The target is thioredoxin from Bacillota, a small redox protein whose active-site motif includes W32 and C33.

Target sequence: MSELIQEIIGEEEFNNALSGDMPVVVDFWATWCGPCRMQAPILEEFAKEAQGKAKVVKVDVDENEAIAAKYNIMSIPTLMVFKNGESAEKSVGLTSAAKLSEMVLKHV

The binder is an antibody Fv, one heavy and one light variable domain, each numbered sequentially along its chain.

Starting design: VH: QVQLVQSGAEVKKPGSSVKVSCKASGGTYSAYIISWVRQAPGQGLEWMGSINNYNGITNYAQKFQGRVTITADESTSTAYMELSSLRSEDTAVYYCARVHIGRFEHWGQGTLVTVSS VL: DIQMTQSPSSVSASVGDRVTITCRASQGVDYLLNWYQQKPGKAPKLLIYAAGFLYSGVPSRFSGSGSGTDFTLTISSLQPEDFATYYCQQYQSGTTFGQGTKVEIK

Structure prediction before any mutation:
């Protein structure tokens, strides 16, 4: 429920979120996913630290089946970093704060 | 509601090829990942491979690599599985299924392919 | 390849019995395991996903548990419509089905 992290509903909103020149972190998750709940506080802290440098969004895979299929999301959590609308980094499974920062700072 | 409708049963000779179709219908074109699973008579389920209809990327089980080709036609909402160099042990029911996060949620009715001389 | 081994291969049971089917993975698959029911001449139906979650419309007498390498499907009180073959399936690396467990009338 963070004001810093947008929850995506549908492809139009997703594509709009990817626009611009900042890198965009996308968290693919679902309510039934235990490790996804562990990922959430890491994302919240990153979003605070990265204001003005990177954007963070969440995609519930059960509410956004088309987006999940488009990026071949087979297990969750999965984090992706987009730059200029294109996939640049991908991490499958619980992603540490250190790895998340490393993945994103490459594209700032 | 998504329905997956497969082409009809086929009888083939050893050494030939078969191509089975799987058409998504009954609403929207939403079959973005289609997998193929076969089942020989009295046997279990065997995954063959998948295609992501959105970008055309395929993955194949190692057992079928080199003999199976999975394709899709976005304009007709149809996926295809072609199996070449058929042998008698390829006699099976071939299913397509829509996959969501590893879950095979919707299945076609199955297509019996019989390979006999 | 991750091998999936089900036990038992078959079980004879009566209506009302508690039935337990196990599935063992050759490598850890975390929670990435599903269960399916298949009746003769029919396509499989998804029952349980992510090790323990009931798929929409599945009766609550079905339950799943486990993580890592050892998983269990339980039918708490067997009904006439539950006589079928049950398959586990992992999706941690590729996709592999177990060999199946047939539940038959005693």
């Amino acid at each position: 429920m963070s004001e810093l992290i947008q929850e995506i509903i549908g492809e139009e909103e997703f594509n709009n979120a990817l626009s611009g020149d900042m890198p965009v972190v996308v968290d693919f998750w679902a309510t039934w996913c235990g490790p996804c709940r562990m990922q959430a506080p890491i994302l919240e802290e990153f979003a605070k630290e990265a204001q003005g440098k990177a954007k963070v969004v969440k995609v519930d895979v059960d509410e956004n089946e088309a987006i999940a299929a488009k990026y071949n999301i087979m297990s969750i959590p999965t984090l992706m970093v987009f730059k200029n609308g294109e996939s640049a980094e991908k991490s499958v499974g619980l992603t540490s704060a250190a790895k998340l920062s490393e993945m994103v700072l490459k594209h700032v | 509601q998504v329905q997956l409708v497969q082409s009809g049963a086929e009888v083939k000779k050893p050494g030939s090829s078969v191509k089975v179709s799987c058409k998504a219908s009954g609403g929207t074109y939403s079959a973005y990942i289609i997998s193929w699973v076969r089942q020989a008579p009295g046997q279990g389920l065997e995954w063959m491979g998948s295609i992501n209809n959105y970008n055309g990327i395929t993955n194949y089980a190692q057992k079928f690599q080199g003999r199976v080709t999975i394709t899709a036609d976005e304009s007709t909402s149809t996926a295809y599985m072609e199996l070449s160099s058929l042998r008698s042990e390829d006699t099976a029911v071939y299913y397509c299924a829509r996959v969501h996060i590893g879950r095979f949620e919707h299945w076609g009715q199955g297509t019996l392919v019989t390979v006999s001389s | 390849d991750i091998q999936m081994t089900q036990s038992p291969s078959s079980v004879s049971a009566s209506v009302g019995d508690r039935v337990t089917i196990t599935c063992r993975a050759s490598q850890g698959v975390d929670y990435l395991l599903n269960w399916y029911q298949q009746k003769p001449g029919k396509a499989p139906k998804l029952l349980i996903y992510a090790a323990g979650f009931l798929y929409s419309g599945v009766p609550s007498r079905f339950s799943g548990s486990g993580s890592g390498t050892d998983f269990t499907l339980t039918i708490s009180s067997l009904q006439p419509e539950d006589f079928a073959t049950y398959y586990c399936q992992q999706y941690q690396s590729g996709t592999t089905f177990g060999q199946g467990t047939k539940v038959e009338i005693k």

All structures and binding outcomes here are computed; nothing was measured.

In the starting model, both chains meet around the target's W32. Light Y31, Y49, A50 and F53 rest against it, as does heavy I101 from CDR-H3, which also reaches target V61 and I73. Around this greasy center sit polar contacts: heavy R98 and R103 form salt bridges with target E65 and D62, heavy H100 hydrogen-bonds to D62 and the backbone of V61, and heavy N52 hydrogen-bonds to the backbone of A69. One feature looks awkward: heavy E105 lies near target E65, negative beside negative.

Each trial is judged against the reference, meaning the best design so far. Mutations are carried forward only when the prediction improves on it.

## Trial 1: heavy Y54F

Problem: Is the heavy Y54F variant predicted to bind thioredoxin more tightly or more loosely than the reference?

Solution: Neither; it is predicted to bind about as well, so the reference stays. In CDR-H2, Y54 hydrogen-bonds to target E11 and lies on K70. F54 gives up that hydrogen bond but covers A66, A69 and K70. The extra nonpolar contact probably makes up for the lost polar one.

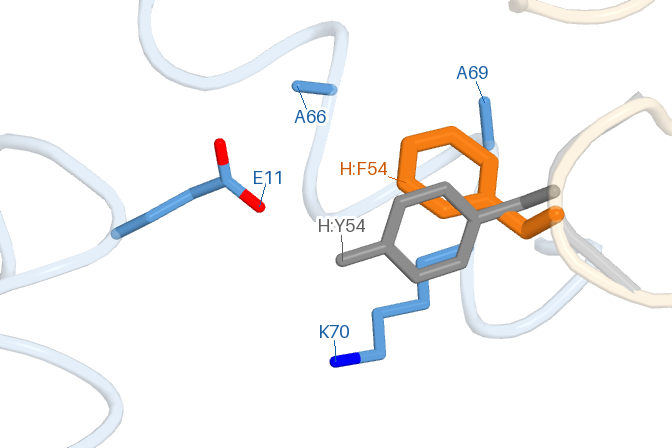
Heavy Y54F with target residues E11, A66, A69 and K70; the old side chain is gray, the new one orange and the target's residues blue. Throughout, dashed lines are the polar contacts of just the one model drawn; the description keeps to bonds found in a majority of the models.

## Trial 2: heavy Y54F + light Y31H

Problem: Assume heavy Y54F and light Y31H are introduced together. Is binding predicted to drop?

Solution: Yes, it is predicted to drop, and the reference stays. Y54F alone came out level, which points to Y31H. In CDR-L1, Y31 rests on target W32 and hydrogen-bonds to the backbone of I76; H31 only grazes I76. Histidine is smaller and more polar, likely a poorer partner for W32.

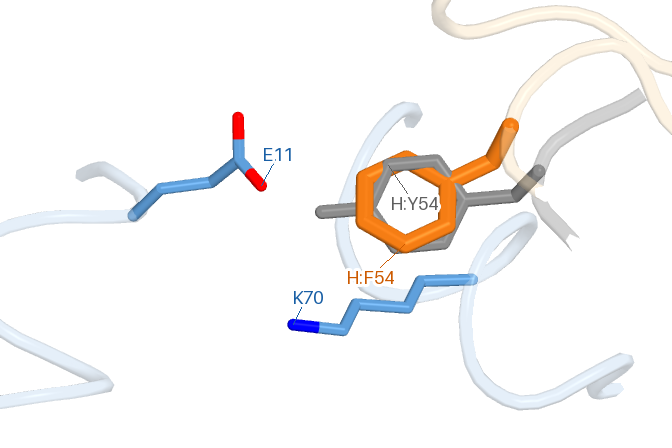
Heavy Y54F, shown with target residues E11 and K70.

## Trial 3: heavy I57V

Problem: True or false: the heavy I57V variant is predicted to outperform the reference.

Solution: False; the two are predicted to tie, and the reference stays. This CDR-H2 residue has no lasting contact with the target either before or after the mutation. Valine is also nonpolar and only slightly smaller, so little change is unsurprising.

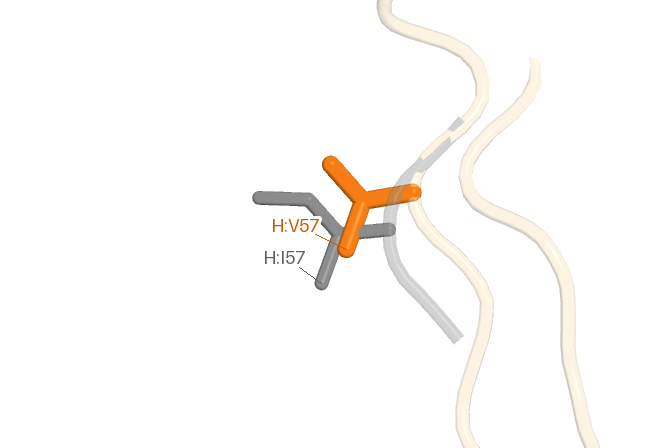
Heavy I57V, with no target residue close enough to be drawn.

## Trial 4: heavy I101S + light Y91G

Problem: Rank heavy I101S + light Y91G against the reference: which is predicted to bind more strongly?

Solution: The reference, by a wide margin in the prediction, so it stays. Heavy I101 fills the space between target W32, V61 and I73, while light Y91, in CDR-L3, lightly touches M74. The model cannot place either replacement reliably. Both mutations remove nonpolar bulk, which probably weakens the center, but this trial cannot divide the blame.

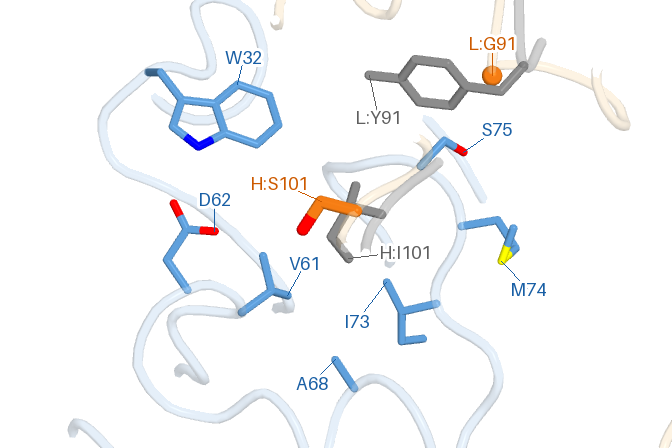
Heavy I101S and light Y91G, shown with target residues W32, V61, D62, A68, I73, M74 and S75.

## Trial 5: heavy G102V + light Y49E

Problem: If heavy G102V and light Y49E were the only differences from the reference, would predicted binding remain the same?

Solution: No, it is predicted to fall sharply, and the reference stays. Heavy G102, in CDR-H3, just meets target M74; light Y49, a framework residue, lies on W32. Neither new side chain has a dependable position. A charged glutamate is probably a poor substitute for an aromatic ring beside W32, though the added bulk of V102 may matter as much.

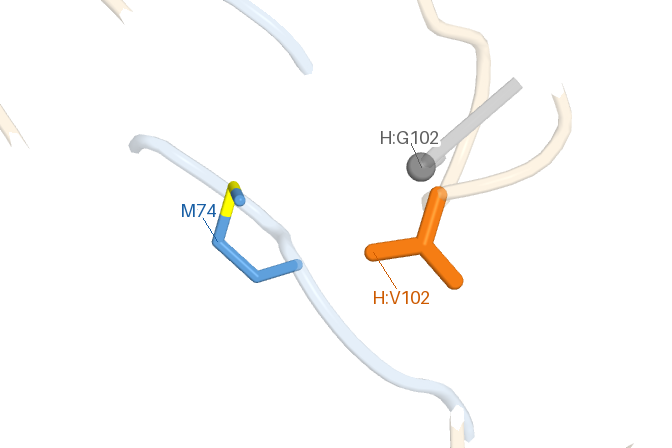
Heavy G102V, shown with target residue M74.

## Trial 6: heavy Y54L

Problem: Does the heavy Y54L variant lose predicted affinity for thioredoxin?

Solution: No, predicted affinity is preserved, and the reference stays. L54 loses the hydrogen bond to target E11 but still covers K70, and heavy N52 gains a hydrogen bond to target N72. As with phenylalanine in Trial 1, a nonpolar side chain seems to be enough here.

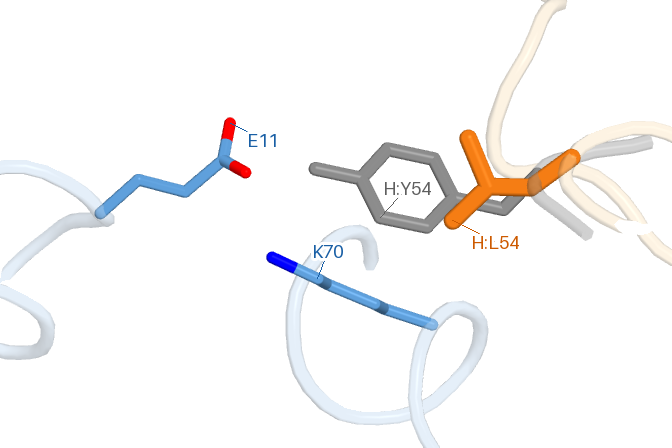
Heavy Y54L, shown with target residues E11 and K70.

## Trial 7: light Y91W

Problem: Would the light Y91W variant be predicted to bind more tightly or more loosely than the reference?

Solution: More tightly, by the prediction, so Y91W is carried forward into a new reference. Y91 lightly touches target M74; W91 reaches both M74 and W32, still lightly. Heavy N52 also gains a hydrogen bond to target N72. Tryptophan's larger aromatic surface plausibly suits this nonpolar patch, although the direct contacts change only modestly.

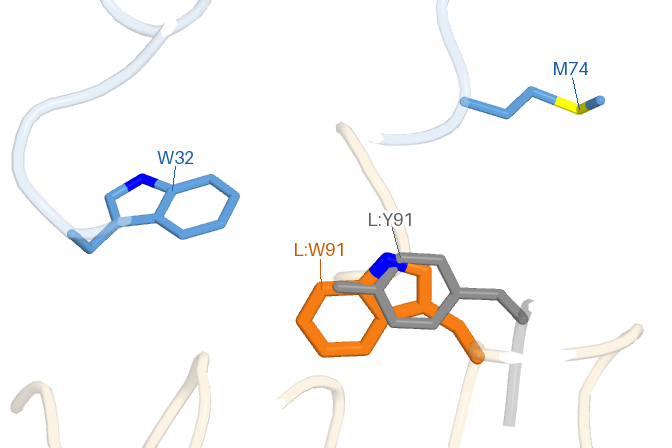
Light Y91W, shown with target residues W32 and M74.

## Trial 8: heavy N52I + light Y31D

Problem: Suppose heavy N52I and light Y31D are added to the reference. Is binding predicted to drop?

Solution: No, it is predicted to stay level, and the reference keeps its place. N52 loses its hydrogen bonds to target N72 and the backbone of A69, though I52 rests on N72. D31 abandons Y31's contacts with W32, C33, P35 and the backbone of I76. Meanwhile heavy Y29, S30 and A31 gain contacts with target A66, E11 and K70 respectively, which may offset the losses.

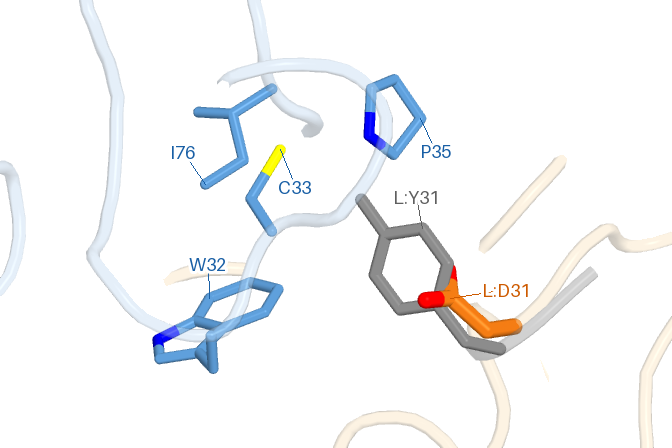
Light Y31D, shown with target residues W32, C33, P35 and I76.

## Trial 9: heavy R98H + heavy R103Y

Problem: True or false: the heavy R98H + R103Y variant is predicted to outperform the reference.

Solution: False; a tie is predicted, and the reference stays. Both positions are in CDR-H3. R98's salt bridge with target E65 becomes a hydrogen bond from H98, and R103's salt bridge with D62 shrinks to a glancing touch from Y103. Heavy I101 now also rests on M74, which may compensate in part.

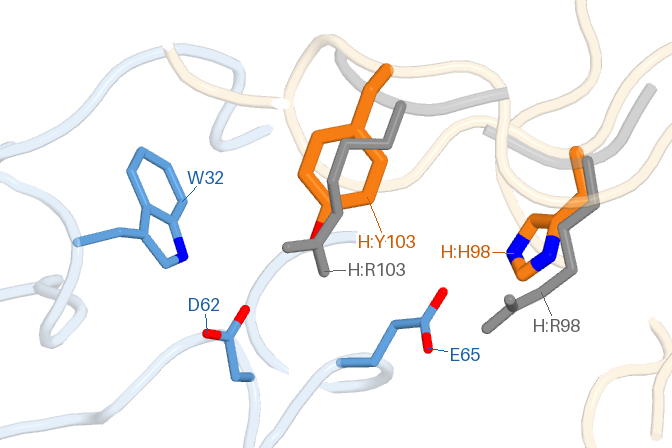
Heavy R98H and R103Y, shown with target residues W32, D62 and E65.

## Trial 10: heavy Y29S + heavy Y54F

Problem: Rank heavy Y29S + Y54F against the reference: which is predicted to bind more strongly?

Solution: The variant, by a large predicted margin, so both mutations are carried forward. In CDR-H1, Y29 has no lasting target contact and S29 only skims E65 and A66. F54 covers K70 just as Y54 does in this reference. The clearer gains are next door: heavy S30 hydrogen-bonds to target E11, and A31 rests on A69 and K70. A smaller residue at 29 may let this loop sit closer, but Y29S was never tried alone.

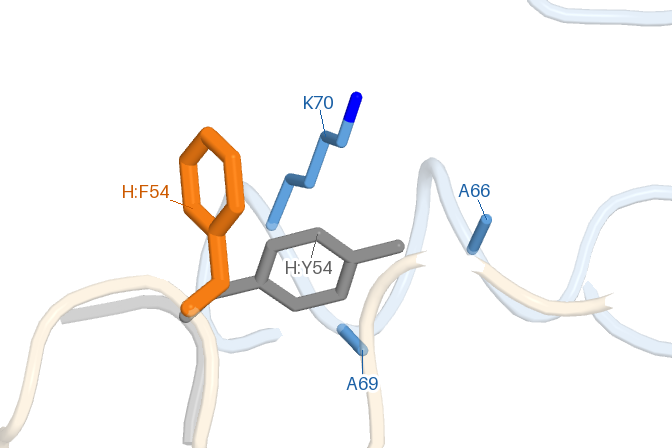
Heavy Y54F, shown with target residues A66, A69 and K70.

## Trial 11: heavy I33Q + heavy I57P

Problem: If heavy I33Q and I57P were the only differences from the reference, would predicted binding remain the same?

Solution: No, a large decrease is predicted, and the reference stays. I33 lightly touches target N72 and M74; Q33 keeps only M74. P57 loses I57's slight contact with N72. Neighbors suffer too: S30 loses E11, A31 loses K70, and N52 loses the backbone of A69. Polar glutamine and rigid proline are both plausible causes, and the pair cannot separate them.

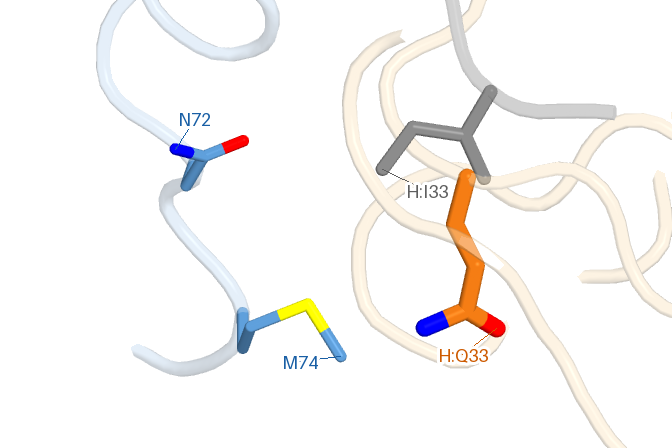
Heavy I33Q, shown with target residues N72 and M74.

## Trial 12: heavy I101T

Problem: Does the heavy I101T variant lose predicted affinity for the target?

Solution: Yes, some affinity is predicted to be lost, and the reference stays. I101 lies against target W32, V61 and I73; T101 keeps only W32. Heavy H100 also loses its hydrogen bond to D62 and its packing against V61. Threonine is more polar and less greasy than isoleucine, so it probably fills this nonpolar site less well.

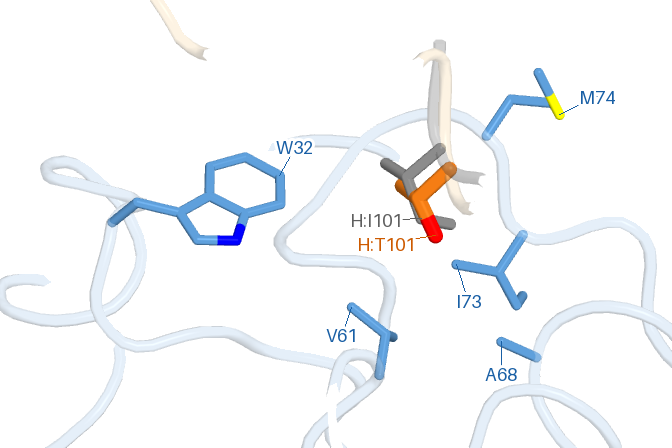
Heavy I101T, shown with target residues W32, V61, A68, I73 and M74.

## Trial 13: heavy V99L + heavy E105R

Problem: Is the heavy V99L + E105R variant predicted to bind more tightly or more loosely than the reference?

Solution: More tightly, according to the prediction, so both mutations are carried forward. E105 sits near target E65 with the same charge; R105 forms a salt bridge with it. L99 lightly touches M74, where V99 had no lasting contact. Heavy I57 now rests on N72, and I101 reaches M74 and I76. Replacing repulsion with attraction is a likely contributor, though V99L may share the credit.

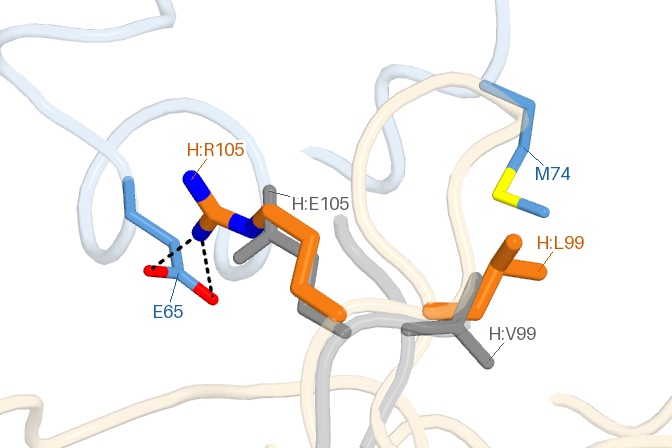
Heavy V99L and E105R, shown with target residues E65 and M74.

## Trial 14: light Y49A + light F53N

Problem: Assume light Y49A and F53N are introduced. Is binding predicted to drop?

Solution: Yes, a drop is predicted, and the reference stays. A49 loses Y49's contact with target W32, while N53 still rests on that residue, as F53 does. Heavy H100 also loses its hydrogen bond to D62. The missing aromatic surface at 49 probably hurts, but F53N may contribute.

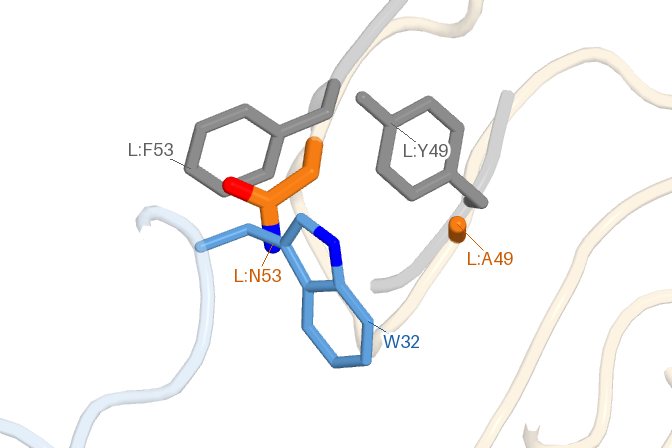
Light Y49A and F53N, shown with target residue W32.

## Trial 15: heavy Y32V + light Y49I

Problem: True or false: the heavy Y32V + light Y49I variant is predicted to outperform the reference.

Solution: False; it is predicted to underperform, and the reference stays. Heavy V32 skims target A69 much as Y32 does, and light I49 still lies on W32. Heavy S30 loses its hydrogen bond to E11. The direct contacts explain little; isoleucine's lack of an aromatic ring may matter.

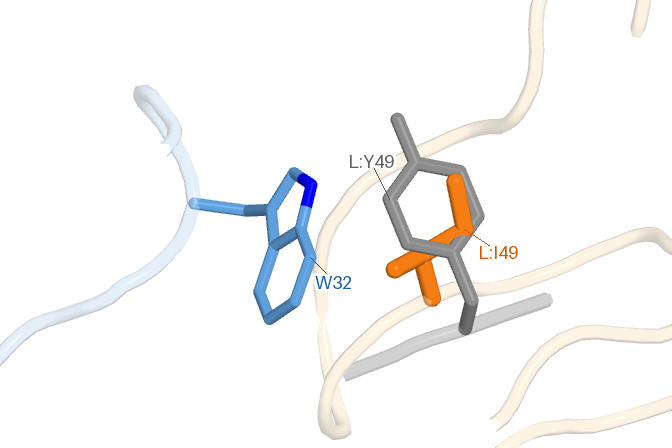
Light Y49I, shown with target residue W32.

The reference left standing is the overall best, and it is predicted to bind far better than the starting design. It carries heavy Y29S, Y54F, V99L and E105R, plus light Y91W.

Final design: VH: QVQLVQSGAEVKKPGSSVKVSCKASGGTSSAYIISWVRQAPGQGLEWMGSINNFNGITNYAQKFQGRVTITADESTSTAYMELSSLRSEDTAVYYCARLHIGRFRHWGQGTLVTVSS VL: DIQMTQSPSSVSASVGDRVTITCRASQGVDYLLNWYQQKPGKAPKLLIYAAGFLYSGVPSRFSGSGSGTDFTLTISSLQPEDFATYYCQQWQSGTTFGQGTKVEIK

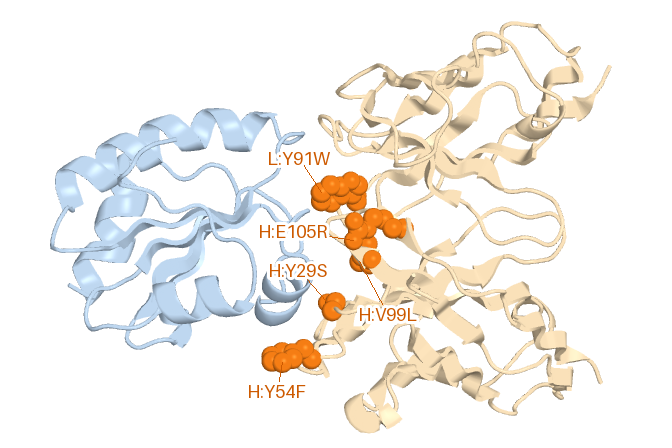
The whole final complex, with the target pale blue, the binder pale orange and the side chains that differ from the start as orange spheres.

## What this target wants from a binder

The predictions favor a nonpolar, largely aromatic center around target W32. Heavy 101 should stay isoleucine: threonine alone is predicted to weaken binding, and serine appears in a far weaker pair. Light 49 favors tyrosine, since glutamate, alanine and isoleucine all appear in losing pairs, though never alone. Light 91 favors tryptophan, a gain seen in isolation. Light 31 seems better aromatic than histidine, but aspartate tied alongside another mutation, so that preference is less certain.

Toward target K70, heavy 54 needs nonpolar cover more than a hydrogen bond to E11: phenylalanine and leucine each tied with tyrosine. A small serine at heavy 29 belongs to the pair with the largest predicted gain, but its own share is unknown.

Near the target's acidic E65 and D62, positive charge is the sensible choice. Arginine at heavy 105 came with a gain, shared with leucine at 99. The arginines at 98 and 103 look less critical, since replacing both together produced a tie.

The predictions advise against acidic side chains facing E65, polar or shrunken replacements at heavy 101, and, more tentatively, glutamine at heavy 33, proline at heavy 57 or added bulk at heavy 102.